# Fitting a Helical Minibinder to a Lipocalin-like Domain

A loop tryptophan, flanked by acidic residues, was the most distinctive feature of the site on the target, a lipocalin-like domain-containing protein. A phenylalanine and a methionine offered further nonpolar surface to a 78-residue minibinder. All structures and binding outcomes described here were computed rather than measured.

Target sequence: MTGKAHPMLGKWQITSMDLWDGAFIDLLGPGYIRFDADGGGEFAFGAVQGGLDCGFASHSIDFTWEGSDEMDPARCDDDAQLEEDGTITGEIRSHRGDEASFTTRRW

Starting binder: SYDRALVIKVIRKLKEVKRNDPGMFEEFSKGAVSPKELRRFLAVSEEDVSDEIAEITKKLFKAYVRHLREEMRRRRNQ

Structure prediction before any mutation:
């Protein structure tokens, strides 16, 4: 797994989400998600942040995350996929049952 | 983390200032205020924050975020 560079590695700016506007995404700083070669990573947007534990497929990443949402402990399972245009899309689920899709571009 | 809690307090204070003193808020948003003046105006202590203040800050942040989420949902339904 870690012997080859995965195309989704690195830091990605969250450019849009279907539930949240850009001002909210960037509430506490520019929204982002980062995938690390060792299977770690992190994301932050709005009032949510988390550390990642990733499982890699050829053009997608399944991950669990653990962190905080509105300063409460939070954890969930989510996923992301690499699109043909070079962007990453995916979903981050809210502890309140919201499913927020996201779109990125390389940082 | 502690850095997130501090930023949350600053953002909450800036919203209160916008409501009560929009002229001062405009100066802050334009960057015309020194860091010393900003700290004094926002009453951010360099000493430890008590547990009571931290709890109140968390509740206020949650209410603010919920308000923002509700407003965005409402606008999507118009």
């Amino acid at each position: 797994m870690t012997g080859k560079a995965h195309p989704m590695l690195g830091k990605w700016q969250i450019t849009s989400m279907d539930l949240w506007d850009g001002a909210f995404i960037d509430l506490l700083g520019p929204g982002y998600i980062r995938f690390d070669a060792d299977g770690g990573g992190e994301f932050a947007f709005g009032a949510v942040q988390g550390g990642l534990d990733c499982g890699f497929a050829s053009h997608s990443i399944d991950f669990t995350w653990e962190g905080s949402d509105e300063m409460d402990p939070a954890r969930c399972d989510d996923d992301a996929q690499l699109e043909e245009d070079g962007t990453i899309t995916g979903e981050i689920r809210s502890h309140r049952g919201d499913e927020a899709s996201f779109t990125t571009r390389r940082w | 983390s502690y850095d997130r809690a501090l930023v949350i307090k600053v953002i909450r204070k800036l919203k209160e200032v916008k409501r009560n003193d929009p002229g001062m808020f405009e100066e802050f948003s334009k960057g015309a205020v020194s860091p010393k003046e900003l700290r004094r105006f926002l009453a951010v202590s360099e000493e430890d924050v008590s547990d009571e203040i931290a709890e109140i800050t968390k509740k206020l942040f949650k209410a603010y975020v919920r308000h923002l989420r509700e407003e965005m949902r409402r606008r999507r339904n118009q």

Each variant was made from, and compared with, the best design so far, called the parent sequence.

## Helix 4 and the aromatic patch

The first substitution, Arg69→Tyr, replaced a residue on the binder's helix 4 that lay against target Trp20 and formed salt bridges with target Asp69 and Glu70. The predicted interface was likely worse than that of the parent sequence. The variant had no reliable pose, suggesting that an aromatic ring could not stand in for a positive charge among these acids.

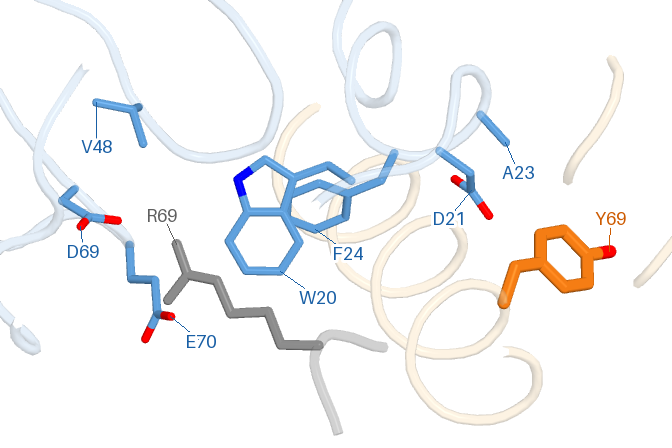
Arg69→Tyr is overlaid on the parent pose near target Trp20, Asp69 and Glu70, with the old side chain gray, the new one orange and target residues blue. Dashes in these pictures mark polar contacts in a single prediction; the text goes by what most predictions agree on, which may be fewer bonds.

Lys62→Ile/Arg69→Leu changed the same arginine and a lysine that touched target Glu70 and paired with target Asp72. Adding these substitutions was expected to weaken binding. No dependable complex emerged, perhaps because two charge partners were gone.

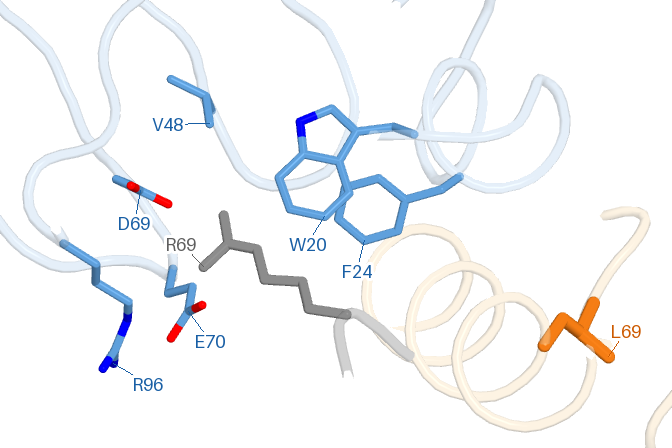
Arg69→Leu is overlaid on the parent pose near target Trp20, Asp69 and Glu70.

Met72→Gln, a turn beyond the arginine, altered a side chain resting on target Trp20, Asp21 and Phe24. As modelled, this variant probably bound less strongly, and its placement was uncertain. Glutamine is about as long as methionine but polar, so the aromatic patch apparently preferred a nonpolar partner.

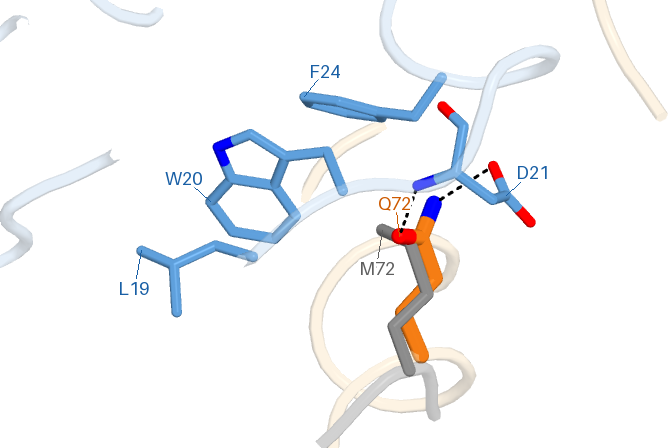
Met72→Gln is shown with target Trp20, Asp21 and Phe24.

In Ile8→Phe/Val65→Ala, the helix 1 isoleucine had no stable target contact, while the helix 4 valine met target Phe24, Ala47 and Glu70. The pair produced weaker predicted binding and no trustworthy pose. Alanine may have left a cavity, or phenylalanine may have crowded its neighbours.

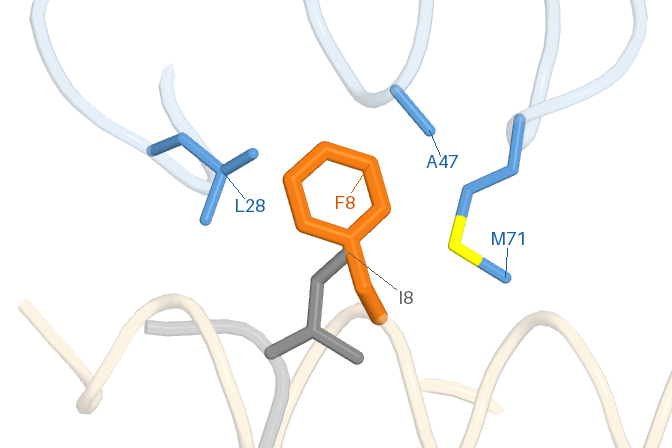
Ile8→Phe is shown with target Leu28, Ala47 and Met71.

## The middle of helix 4 and the acidic loop

Asp51→Glu/Phe61→Leu combined a helix 4 aspartate lacking steady target contact with a phenylalanine lying against target Ala47, Glu70 and Met71. The computed interface was likely better, and this variant became the parent sequence. Leucine kept the same partners, and glutamate gained none. Elsewhere, binder Lys62 paired with target Glu70, binder Tyr64 reached target Leu27 and binder Arg69 touched target Arg96, while binder Met72 left target Phe24. The smaller leucine may have let the helix settle differently, although neither substitution was tested alone.

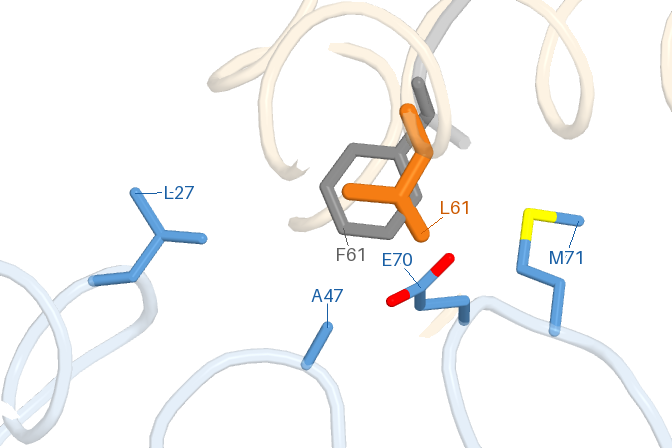
Phe61→Leu is shown with target Ala47, Glu70 and Met71.

Lys62→Thr/Arg69→Met replaced the lysine now bridging target Glu70 and Asp72, and the arginine contacting target Trp20, Glu70 and Arg96. These substitutions were expected to make binding far weaker, and the binder could not be placed reliably. Both old residues lay near the positive target Arg96, but their salt bridges seemingly outweighed that repulsion.

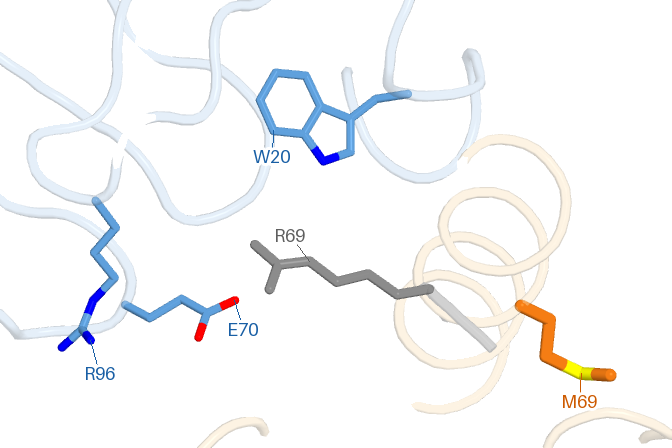
Arg69→Met is shown with target Trp20, Glu70 and Arg96.

Ile8→Val/Lys62→Tyr shortened the isoleucine, which now touched target Leu28, and exchanged the same bridging lysine. The variant was predicted to bind much less strongly. Its pose was unresolved, plausibly because tyrosine cannot form salt bridges, though valine may have contributed.

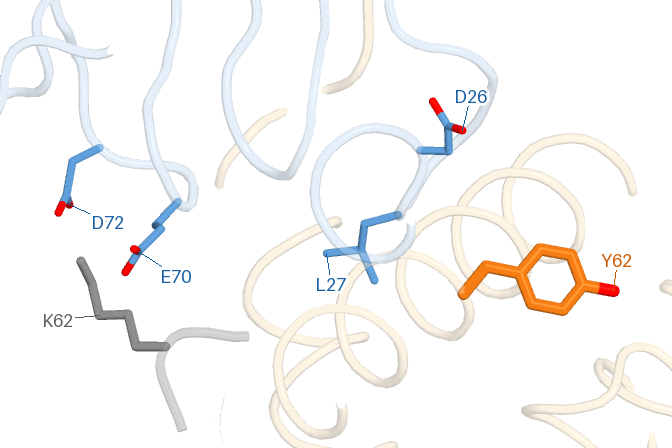
Lys62→Tyr is overlaid on the parent pose near target Glu70 and Asp72.

In Lys58→Trp/Met72→Arg, the helix 4 lysine had lain along target Met71 and paired with target Asp72, while the methionine had covered target Trp20 and Asp21. The result was far weaker predicted binding, without a credible pose. Either a lost ion pair or a charge in place of nonpolar packing could have been responsible.

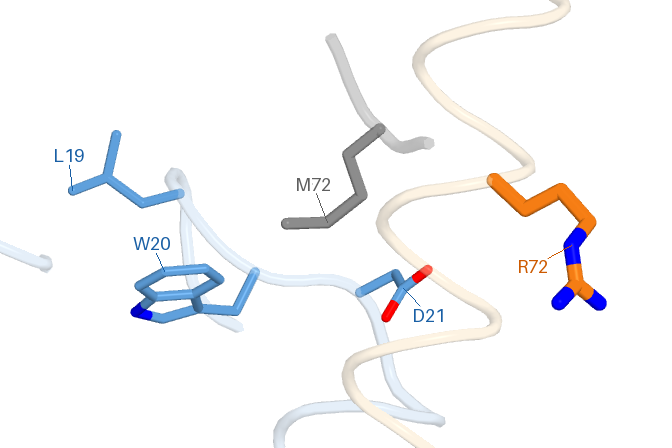
Met72→Arg is overlaid on the parent pose near target Leu19, Trp20 and Asp21.

Arg69→Leu, made alone, changed the binder's partner for target Trp20, Glu70 and Arg96. The modelled interface was likely far worse than the parent's, and no arrangement was convincing. Nonpolar bulk apparently could not replace arginine's reach and charge.

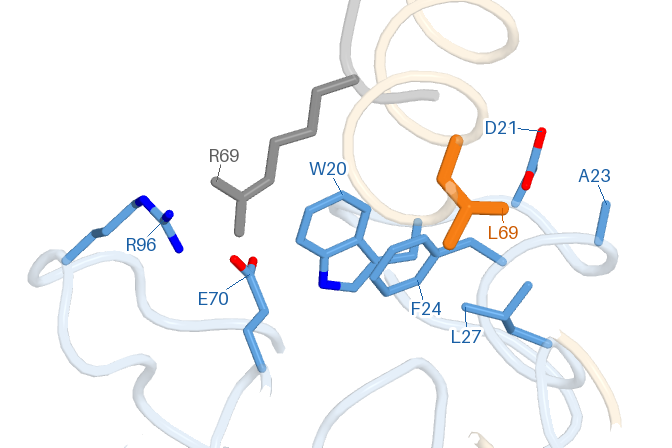
Arg69→Leu is overlaid on the parent pose near target Trp20, Glu70 and Arg96.

## Along helix 4 from its preceding loop

Ser50→Asn altered a binder loop residue with no lasting target contact. It was expected to leave binding about the same and was not carried forward. Asparagine also found no partner, which probably explained the tolerance. Binder Tyr2 gained contact with target Gln49, while binder Arg69 lost its packing against target Arg96.

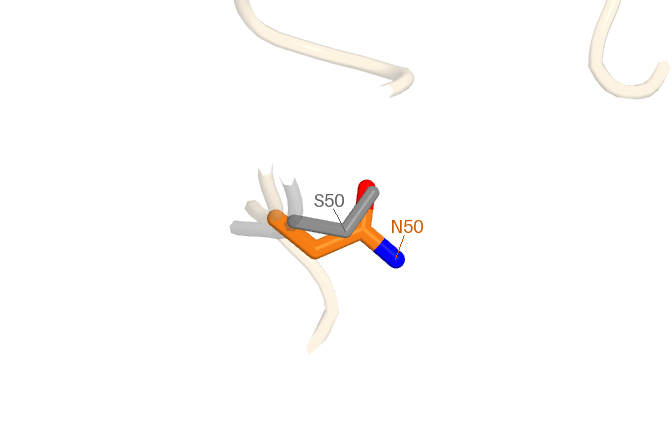
Ser50→Asn is shown with no target residue close enough to draw.

Arg69→Asn put a short amide where arginine had met target Trp20, Glu70 and Arg96. By prediction, this variant probably bound far less strongly. It lacked a reliable pose, suggesting that polarity without length or charge was also insufficient.

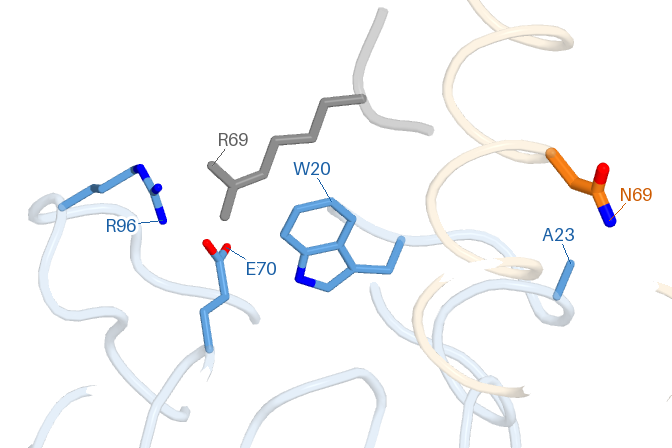
Arg69→Asn is overlaid on the parent pose near target Trp20, Glu70 and Arg96.

Ala54→Val enlarged a residue early in helix 4 that only grazed target Met71. It produced far tighter predicted binding and joined Asp51→Glu/Phe61→Leu in the parent sequence. Valine still only brushed the methionine, so its own contact did not explain the gain. It may instead have adjusted how the helices sat: binder Asp3 now hydrogen-bonded to target Gln49, binder Leu6 leaned on that glutamine, and binder Val10 reached target Met71. Binder Leu61 and Arg69 lost their packing against target Ala47 and Arg96, respectively.

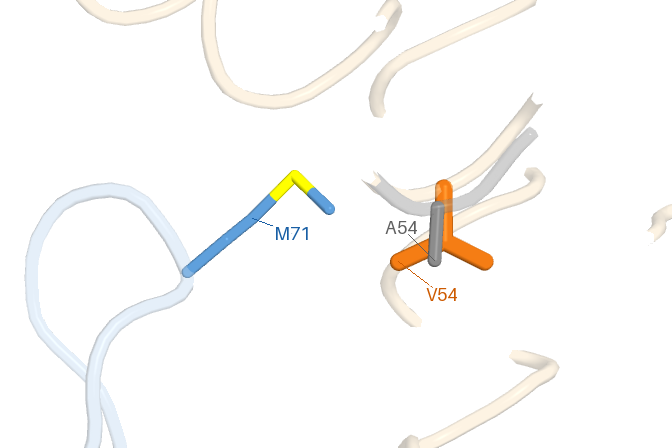
Ala54→Val is shown with target Met71.

## Helix 1 and the far end of helix 4

Lys9→Tyr/Leu68→His changed a helix 1 lysine that skimmed target Leu28 and a helix 4 leucine seated on target Phe24. The predicted interface was likely far worse than the new parent's. Tyrosine met target Leu27 and Leu28, and histidine stayed on the phenylalanine, but the binder shifted. Its Asp3 and Leu6 left target Gln49, and its Val10 left target Leu28. New local packing apparently did not repay these losses.

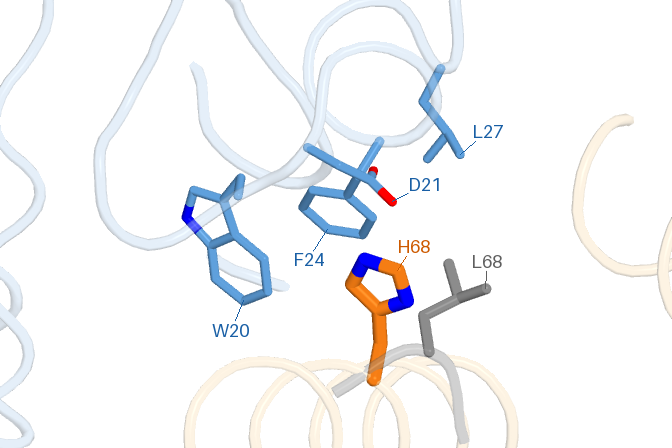
Leu68→His is shown with target Trp20, Phe24 and Leu27.

In Thr57→Val/Arg69→Asn, the helix 4 threonine had touched target Met71, while the arginine had rested on target Trp20 and now paired with target Asp98. Adding both was expected to weaken binding greatly, and no dependable pose was found. Given its earlier effect alone, asparagine probably sufficed to explain the loss.

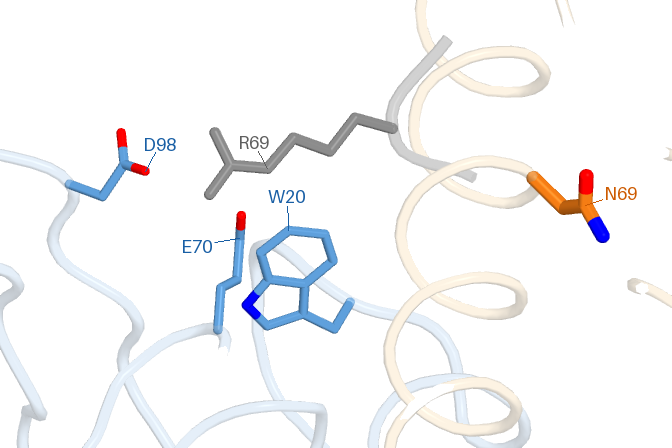
Arg69→Asn is overlaid on the parent pose near target Trp20, Glu70 and Asp98.

Leu68→Met/Arg76→His replaced the leucine on target Phe24 and an arginine near the helix end that lightly contacted target Asp18 and Leu19. The variant was predicted to bind much less strongly. Neither new residue held a steady contact, and the pose moved, separating binder Asp3 and Leu6 from target Gln49 and binder Met72 from target Phe24. The original pair may have helped seat this end of the helix.

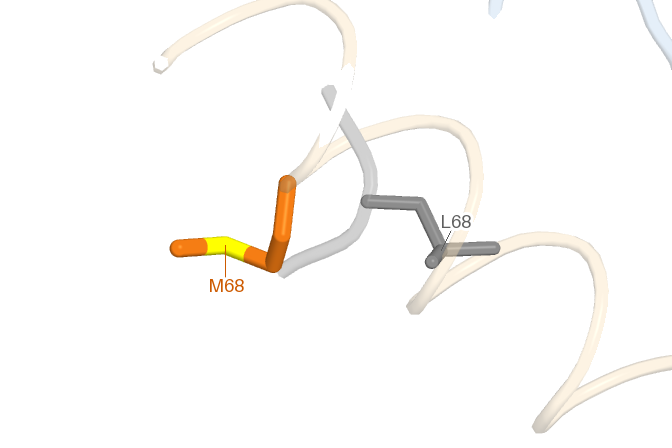
Leu68→Met is shown with the parent binder overlaid on the variant's pose and no target residue close enough to draw.

Leu6→Arg/Leu68→Phe exchanged the leucines lying against target Gln49 and Phe24, respectively. Together they produced far weaker computed binding. Both new residues kept those partners, but binder Asp3 lost its hydrogen bond to target Gln49, and binder Met72 lost target Phe24. The larger side chains may have displaced their neighbours.

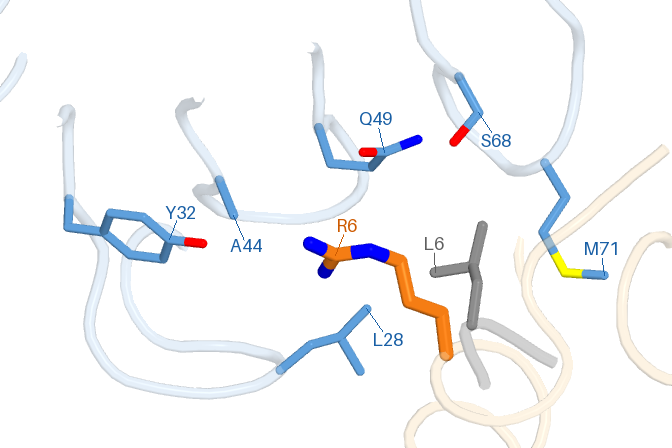
Leu6→Arg is shown with target Leu28, Gln49 and Met71.

## The whole interface

The best design carried Asp51→Glu/Ala54→Val/Phe61→Leu. Its interface was modelled with confidence, and it was predicted to bind far better than the starting binder.

Final binder: SYDRALVIKVIRKLKEVKRNDPGMFEEFSKGAVSPKELRRFLAVSEEDVSEEIVEITKKLLKAYVRHLREEMRRRRNQ

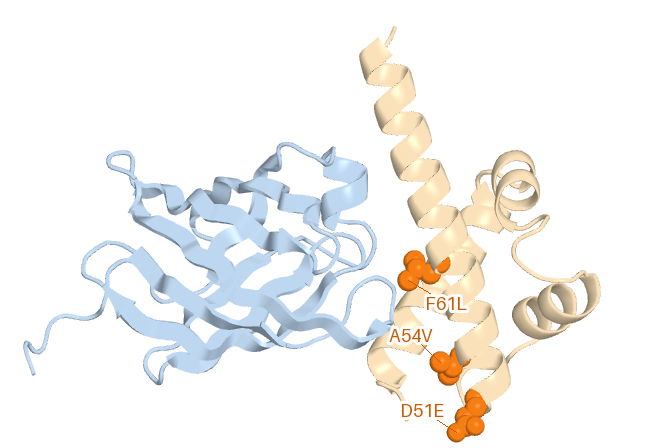
The final complex is shown with the target pale blue, the binder pale orange and the side chains that differ from the start as orange spheres.

The predictions favored a helix combining nonpolar packing with long, positive side chains. The clearest preference was for arginine at binder position 69, against target Trp20 and within reach of an acid; tyrosine, leucine and asparagine each weakened predicted binding. Binder Lys58 and Lys62 paired with target Asp72, the latter also with target Glu70, although they were only changed in combinations. Binder Arg75, never varied, paired with target Asp21.

For packing, the predictions favored moderately sized nonpolar residues: binder Val65, Leu68 and Met72 over target Phe24, and binder Val10 and Leu61 against target Met71. At the edge of that contact, valine was strongly preferred to alanine at binder position 54, possibly because it helped binder Asp3 and Leu6 engage target Gln49.

The changes to avoid were neutralizing the salt-bridging residues and making binder position 72 polar. Every pair that replaced binder Leu68 also lost the hydrogen bond to target Gln49 and was predicted to bind far more weakly, so that leucine appeared worth keeping, although its effect was never isolated.